Editing a minibinder against a bacterial acid phosphatase

The target is a bacterial acid phosphatase.

Target sequence: MKRGKQAYNDARVEGDGVPRAFSEAFGYTISAQTTPEIFKLVTKLREDAGDLATRSAKQTYMRIRPFAYFKESTCRPEDEASLSTNGSYPSGHTSIGWATALVLAEVNPARQSEIIKRGYEMGQSRVICGYHWQSDVDAARVVASTVVATLHSNNEFNAQLAKAKAEFQRLNRRK

Starting binder sequence: FFLKGMSKKERKKFYERAYKILEEVLKFVKEDDDDDDDDKKNFIKFIEAVLEYIKKKIKELSQ

Co-folded model of the target and the binder:
């Protein structure tokens, strides 16, 4: 997929956007049907990863977004009106993509390089599309890493991660 | 949303641990011998905003 088209598609993190973005890198289709435990892990993580990065900046950080600063179109012009009225803030999309990559690399370590590269690219898609400055993306990765590290002390997260790993082992044995 | 499934006590501990990690990151970034350019200043502002948000959540969970 050419990088520009990938950057456009990466703007959509709702629904199955994140599982779909990672399936090729992960090596198996991630879906509610074929990989219910991995899908559940990713979709639950999305809310934890995105919340901290998004909500914190809206309260205190008011940097103008690149597309508004340069008066340029984004990859999704339909979103510009709502986004031009708030500041550039830590990229929720970056946090979601990075946290997902870290956790999927735990589930399938053999493909960690491809998975991490894909998560990195999801963050860079925000810069390419003019939604965020590079520093927004860089900081969002630190926040996402902190969320993932801290979640490892949580029993529910660890149980879901274990179910996802067991599901992966079953899939991998059949291949 | 794993945080939603946590008890009030567990959520508070989650935020306290996250605060400590990010506070250390901020400390090391500020100690770094690099020039203070706009990217570094904005990175610091972002982490400080996250720390303020976490502190607010901890206060709410302490009430």
């Amino acid at each position: 997929m050419k990088r520009g088209k990938q950057a456009y598609n990466d703007a959509r993190v709702e629904g199955d956007g994140v599982p779909r973005a990672f399936s090729e890198a992960f090596g198996y289709t991630i879906s509610a049907q074929t990989t219910p435990e991995i899908f559940k892990l990713v979709t639950k993580l999305r809310e934890d990863a995105g919340d901290l990065a998004t909500r914190s900046a809206k309260q205190t950080y008011m940097r103008i977004r690149p597309f508004a600063y340069f008066k340029e179109s984004t990859c999704r012009p339909e979103d510009e009106a709502s986004l031009s009225t708030n500041g550039s803030y830590p990229s929720g999309h970056t946090s979601i993509g990075w946290a997902t990559a870290l956790v999927l690399a735990e589930v399938n370590p053999a493909r960690q390089s491809e998975i991490i590269k894909r998560g990195y690219e999801m963050g860079q898609s925000r810069v390419i599309c003019g939604y965020h400055w590079q520093s927004d993306v860089d900081a969002a990765r630190v926040v996402a890493s902190t969320v993932v590290a801290t979640l490892h002390s949580n029993n529910e997260f660890n149980a879901q991660l274990a179910k996802a790993k067991a599901e992966f082992q079953r899939l991998n044995r059949r291949k | 949303f794993f945080l939603k499934g946590m008890s009030k006590k567990e959520r508070k501990k989650f935020y306290e641990r996250a605060y400590k990690i990010l506070e250390e990151v901020l400390k090391f970034v500020k100690e770094d011998d690099d020039d203070d350019d706009d990217d570094k200043k904005n990175f610091i502002k972002f982490i400080e905003a996250v720390l303020e948000y976490i502190k607010k959540k901890i206060k709410e969970l302490s009430q």

All structures and binding effects described here are computed, and none has been measured.

The first variant, Leu3Ile, is predicted to make no real difference. Leu3, in the binder's N-terminal loop, hydrogen-bonds through its backbone to the target's Asp48. Isoleucine keeps that bond and adds some packing against the same residue. A backbone bond needs no particular side chain, which may explain why so similar a replacement is tolerated. The starting design remains the current lead.

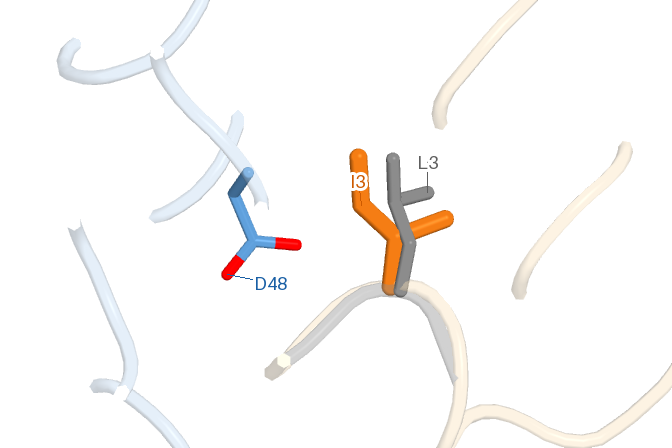
Leu3Ile beside the target's Asp48, with the old side chain in gray, the new one in orange and the target in blue. Only one of the repeated predictions is pictured each time, with dashes for its possible hydrogen bonds; the text counts only contacts that most of the models share.

Val25Met/Asn42Glu/Val50Ile/Tyr53Gln is expected to hurt badly. In the current lead, Val25 on the binder's first helix rests on the target's Val142. On the second helix, Asn42 hydrogen-bonds to the target's Tyr61, while Val50 and Tyr53 cover its Leu52 and Ser56. The variant has no reliable placement on the target. Disturbing both helices may be too much, but no single edit can be blamed.

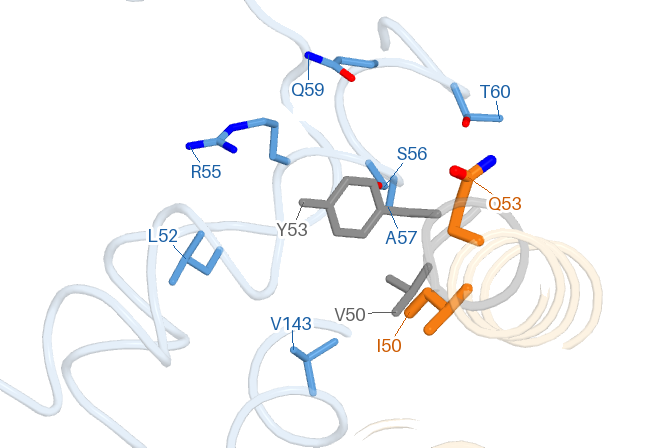
Tyr53Gln and Val50Ile near the target's Leu52, Arg55, Ser56 and Val143.

The predicted effect of Phe14Met/Ala18Ile/Ile47Val/Lys56Arg is negative. Phe14, on the first helix, lies against the target's Val147, Thr150 and Leu151, whereas the other edited residues only graze the target. The variant's position is uncertain, so its new contacts are unknown. Trading a flat ring for flexible methionine could loosen the fit on this largely nonpolar patch, though the other edits may contribute.

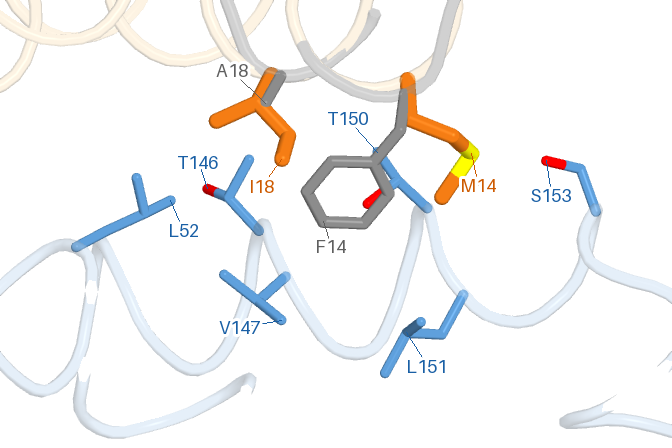
Phe14Met and Ala18Ile near the target's Thr146, Val147, Thr150 and Leu151.

Phe2Ser has a strongly negative predicted effect. Phe2, in the N-terminal loop, nestles among the target's Leu41, Lys44, Leu45, Asp48, Glu156, Phe157 and Gln160, and its backbone hydrogen-bonds to Asp48. With serine, no convincing complex emerges. A small polar side chain would leave this pocket mostly empty, and because the edit comes alone, it points to the phenyl ring as an anchor.

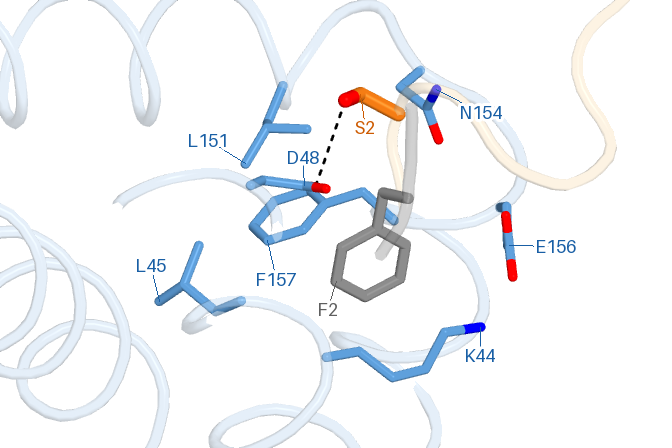
Phe2Ser among the target's Lys44, Leu45, Asp48, Glu156 and Phe157.

Leu22Ala/Ile54Val is expected to hurt. Leu22 on the first helix meets the target's Thr146, and Ile54 on the second meets its Leu52. Both edits shorten a hydrophobic side chain, and the variant cannot be placed with confidence. The shorter residues may fail to reach the target or may support the binder's own fold less well.

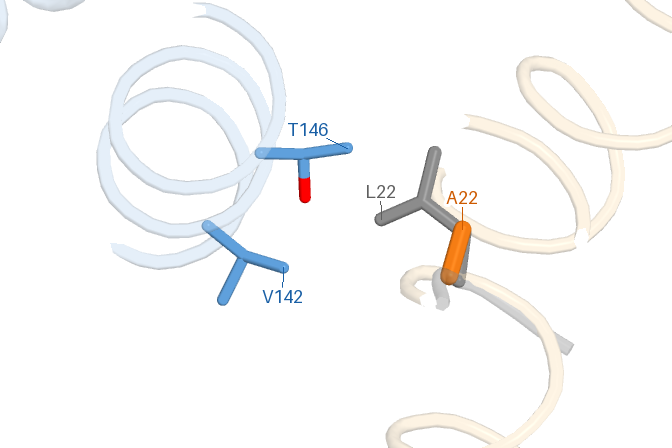
Leu22Ala near the target's Val142 and Thr146.

Phe1Ser is expected to help. Phe1, at the binder's tip, lies against the target's Glu47 and Asp48 and makes a backbone hydrogen bond with Lys44. Serine gives up that bond, stays against Glu47 and hydrogen-bonds to Asp48, while the neighboring Phe2 loses its packing on Asp48. A small hydroxyl group plausibly suits this acidic spot better than an oily ring does. The same substitution thus has opposite predicted effects at adjacent positions. This variant becomes the current lead.

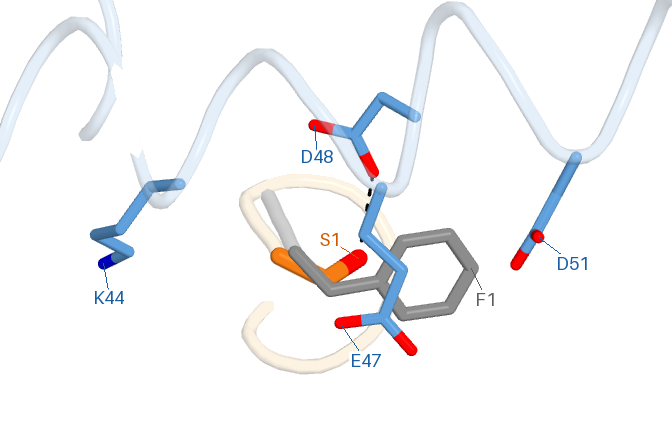
Phe1Ser beside the target's Lys44, Glu47 and Asp48.

For Phe14Asp, the predicted effect is large and negative. In the current lead, Phe14 sits on the target's Thr150 and Leu151, and with aspartate the binder finds no dependable pose. The likely reason is that the edit removes a broad hydrophobic face and puts a charge where it would be costly to strip of water.

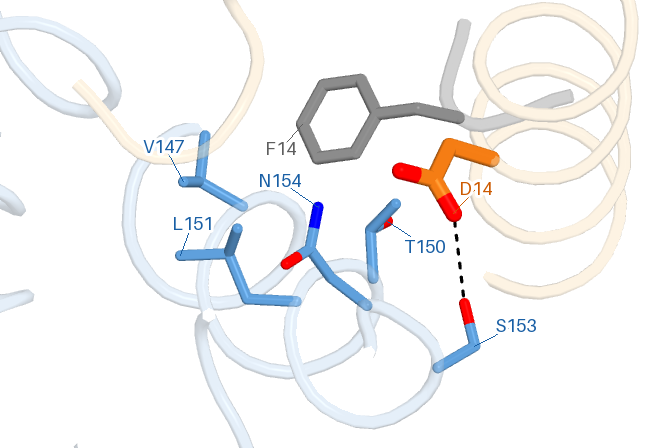
Phe14Asp near the target's Val147, Thr150 and Leu151.

Phe2Met/Leu3Lys/Asp39Tyr/Phe46Ile is expected to hurt severely. Besides changing the pocket residue Phe2 and its neighbor, it alters the second helix, where Asp39 touches the target's Ser135 and Phe46 fits against its Tyr61, Ser88, Tyr89, Pro90, Asp136 and Ala139. No trustworthy arrangement results. Losing the Phe2 ring is a natural suspect, given Phe2Ser, but it is not isolated here.

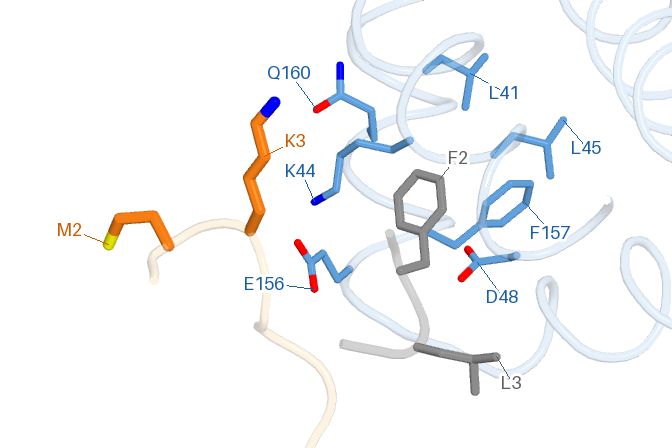
Phe2Met and Leu3Lys, laid onto the earlier design's pose, near the target's Leu41, Leu45, Asp48 and Phe157.

Leu3Ile, now tried alongside Ser1, again has a neutral predicted effect. Leucine and isoleucine both pack against the target's Asp48 and bond to it through the backbone. The binder's Lys4 picks up contact with the target's Glu47, without evident benefit. The current lead keeps Leu3.

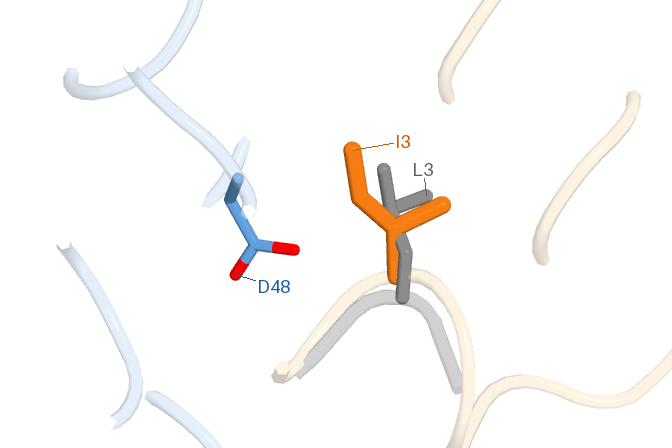
Leu3Ile next to the target's Asp48.

The predicted effect of Ser1Ala/Phe2Trp/Phe43Tyr/Ala49Arg is sharply negative. Alanine lacks the hydroxyl that Ser1 offers the target's Asp48, and tryptophan may be too large for the Phe2 pocket. On the second helix, tyrosine adds a polar group where Phe43 meets the target's Asp138, Ala139 and Val142, and arginine adds bulk near its Ser56. With no reliable model of the complex, these possibilities cannot be separated.

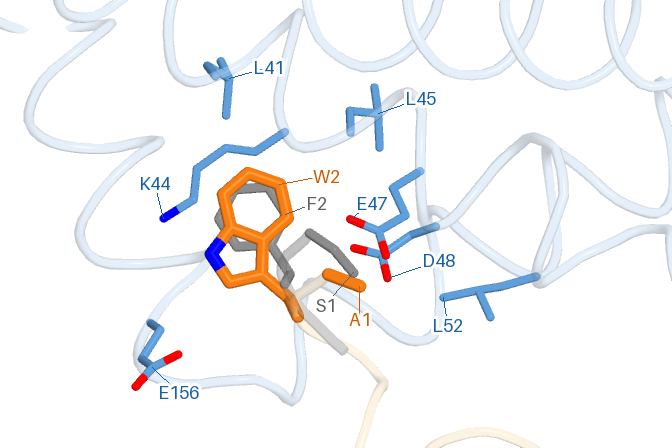
Phe2Trp and Ser1Ala near the target's Leu41, Leu45, Glu47 and Asp48.

Leu3Tyr/Asp39Gln is expected to hurt a great deal. Tyr3 keeps the backbone bond to the target's Asp48 but no longer packs against it, and Gln39 touches the target's Ser135 as aspartate does. Elsewhere, Ser1 exchanges its bond to Asp48 for a backbone bond to the target's Glu47, and Asn42 and Phe46 lose contact with the target's Arg63 and Asp136. These modest shifts do not fully explain so large a drop.

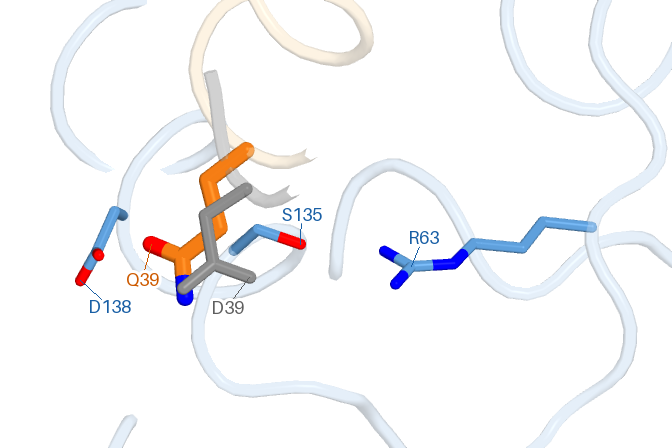
Asp39Gln near the target's Arg63, Ser135 and Asp138.

Ser1Glu/Leu3Tyr also has a strongly negative predicted effect. Glu1 makes backbone bonds to the target's Lys44 and Asp48, but brings its negative charge close to the target's Glu47, where repulsion is likely. Tyr3 again loses the packing on Asp48. Its presence in both this variant and the previous one makes tyrosine suspect, although it has not been tried alone.

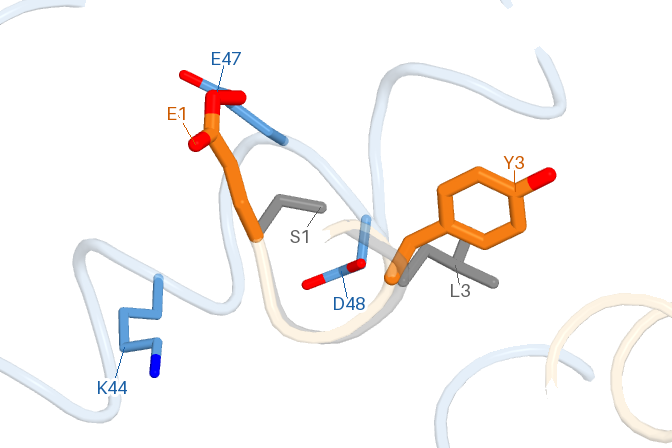
Ser1Glu and Leu3Tyr beside the target's Lys44, Glu47 and Asp48.

Val50Lys is expected to do substantial harm. Val50, on the second helix, packs against the target's Leu52 and Ser56. Lysine replaces that packing with a hydrogen bond to the backbone of the target's Ala53. The binder's Tyr53 also loses contact with Leu52, and Asn42 and Phe46 lose contacts farther along the helix, although the N-terminal loop gains some. The new bond probably cannot repay the cost of forcing a long, charged side chain into a spot suited to a compact nonpolar one.

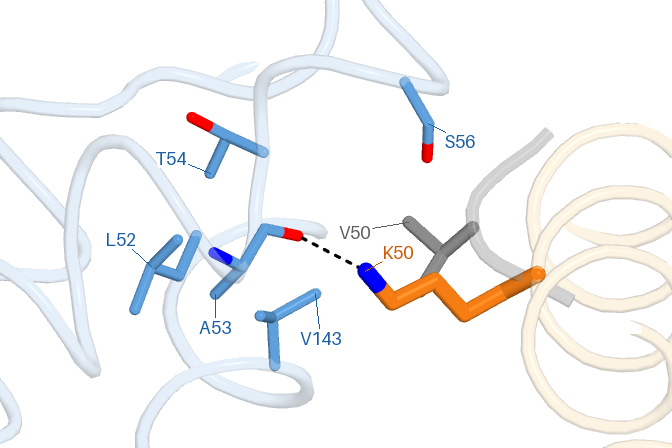
Val50Lys among the target's Leu52, Ala53, Ser56 and Val143.

The predicted effect of Asn42His/Phe46Leu is positive. His42 preserves asparagine's hydrogen bond to the target's Tyr61 and its contact with Arg63. Leu46 stays against the target's Tyr61, Tyr89, Pro90 and Ala139, leaving Ser88 and Asp136 and reaching Ser135. The binder's Ala49 now meets the target's Ala57 and Phe2 reaches its Leu151, while Asp39 leaves Ser135. A smaller hydrophobic residue may let the helix settle more comfortably, but histidine could equally contribute. Both edits pass into the current lead.

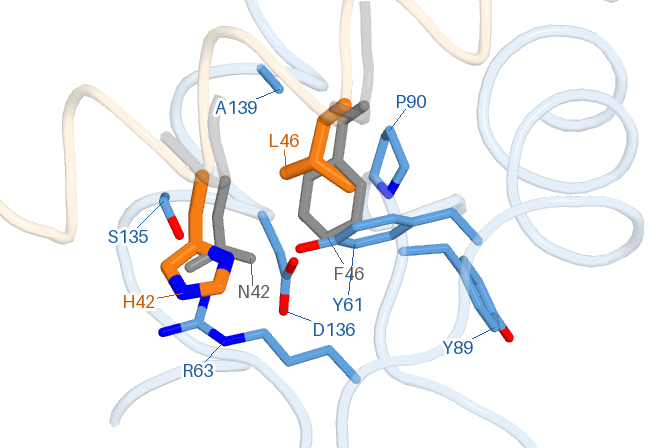
Phe46Leu and Asn42His near the target's Tyr61, Arg63, Tyr89, Pro90 and Ala139.

Ser1Gln/Phe43Met is expected to hurt. Gln1 still touches the target's Glu47 but lacks serine's bond to Asp48. Met43 keeps contact with the target's Asp138 and Ala139 but misses Val142, which phenylalanine reaches. The binder's Lys4 also loses a salt bridge to Glu47, and Ile47 comes away from Ala139. Either edit could account for the decline, since each gives up a contact.

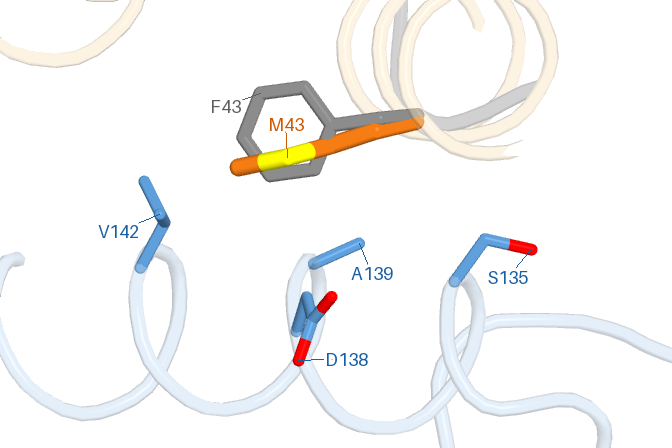
Phe43Met near the target's Asp138, Ala139 and Val142.

Ile47Tyr carries a large negative predicted effect. The binder's Ile47, on the second helix, rests against the target's Ala139, and with tyrosine there is no credible docking arrangement. A long ring with a polar tip may simply not fit, either between the proteins or against the binder's other helix.

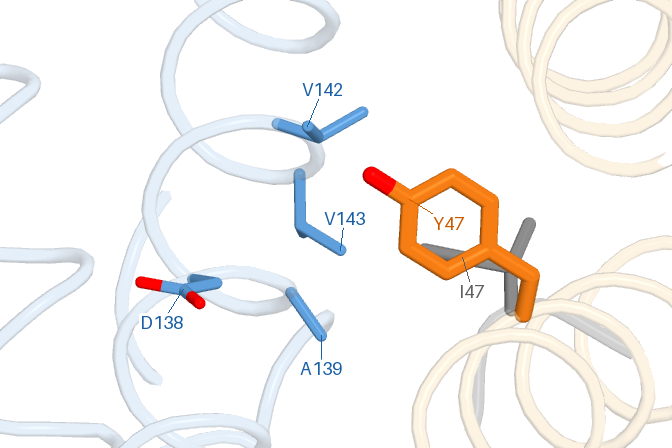
Ile47Tyr, laid onto the earlier design's pose, near the target's Ala139, Val142 and Val143.

Tyr15Ile is expected to hurt considerably. Tyr15, on the first helix, only brushes the target's Leu52, yet the isoleucine variant has no well-defined pose. The contacts do not explain this. Tyrosine may help to organize the binder itself, so a residue with little target contact is not necessarily free to change.

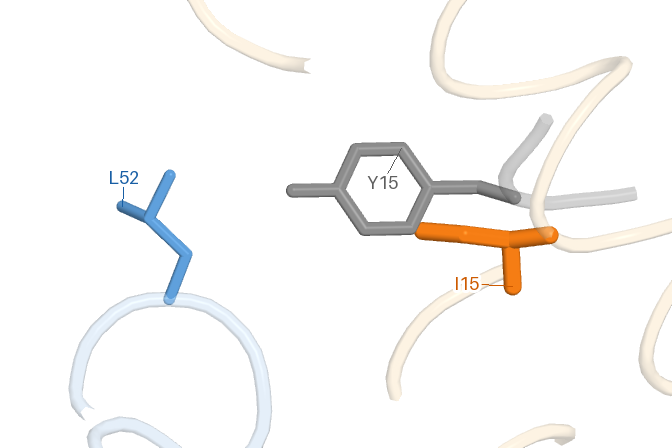
Tyr15Ile near the target's Leu52.

Leu3Ile/Ala18Thr/Glu52Met/Tyr53Glu is expected to help. Ile3 keeps the backbone bond to the target's Asp48 and packs on Asp48 and Asp51. Thr18 settles on the target's Thr146, which alanine hardly reaches, and Met52 meets the target's Thr60, where glutamate has no steady contact. Glu53 retains tyrosine's contact with the target's Leu52, trades Arg55 and Ser56 for Thr54 and Ala57, and hydrogen-bonds to Thr54.

Nearby, the binder's Tyr15 gains a hydrogen bond to the target's Asp51 and Leu22 reaches its Val143, while a few contacts lapse, including that of Val50 with Leu52. Leu3Ile is neutral in the earlier variants, so the gain may come from the helix edits, though none is isolated. All four enter the current lead.

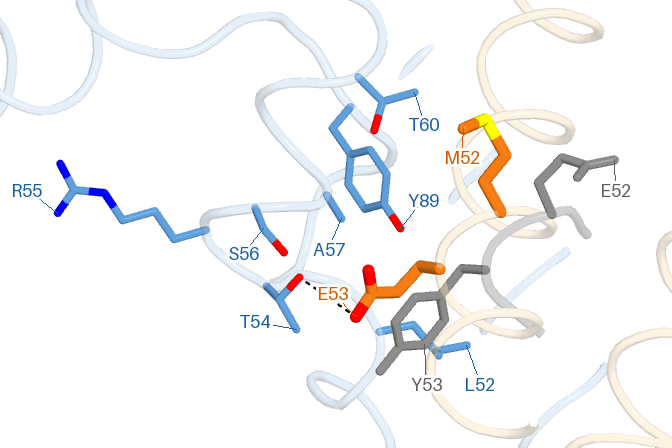
Tyr53Glu and Glu52Met near the target's Leu52, Thr54, Ala57 and Thr60.

For Phe2Asn/Phe14Trp/Leu46Ala/Ile47Gly, the predicted effect is heavily negative. Asparagine removes the ring from the Phe2 pocket, and tryptophan enlarges the residue on the target's Thr150 and Leu151. Alanine and glycine strip away the side chains around the target's Ala139, and glycine also tends to weaken helices. The variant has no dependable placement, and any of these changes could be responsible.

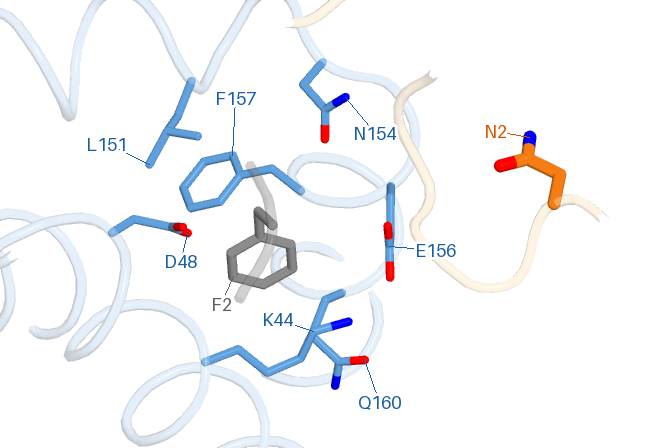
Phe2Asn, laid onto the earlier design's pose, near the target's Lys44, Asp48, Glu156, Phe157 and Gln160.

The best design overall is therefore the current lead, carrying Phe1Ser/Leu3Ile/Ala18Thr/Asn42His/Phe46Leu/Glu52Met/Tyr53Glu. It is predicted to bind far better than the starting design, and its interface is modelled with confidence.

Final binder sequence: SFIKGMSKKERKKFYERTYKILEEVLKFVKEDDDDDDDDKKHFIKLIEAVLMEIKKKIKELSQ

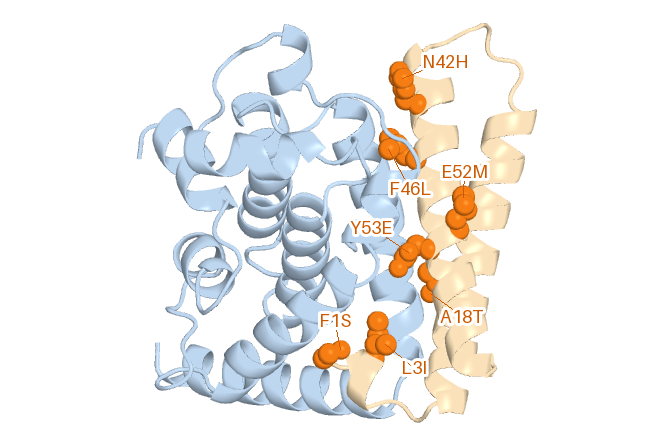
The whole final complex, with the target in pale blue, the binder in pale orange and the side chains that differ from the start as orange spheres.

Against this target, the predictions favor an N-terminal loop anchored by Phe2 in the pocket around the target's Leu41, Leu45 and Phe157. Beside it, the acidic Glu47 and Asp48 suit a small hydrogen-bonding serine at binder position 1, backbone bonds from positions 2 and 3, and a salt bridge from Lys4. Leucine and isoleucine both serve at position 3.

On the first helix, the predictions favor keeping Phe14 on the target's Thr150 and Leu151, and keeping Tyr15, which in the final design bonds to its Asp51. On the second, they favor hydrophobic residues of matching size: Phe43, Leu46 and Ile47 around the target's Ala139, and Val50 against its Tyr89, Pro90 and Val143. Favored only as parts of combined edits are Leu46 itself, His42 bonding to the target's Tyr61 and Arg63, Thr18 on its Thr146, Met52 on its Thr60 and Glu53 bonding to its Thr54.

The clearest things to avoid, by prediction, are a small polar residue at binder position 2, aspartate at 14, lysine at 50, a bulky ring at 47 and isoleucine in place of Tyr15. With less certainty, the predictions also disfavor a negative charge at position 1, tyrosine at 3 and shortening Leu22 and Ile54 together.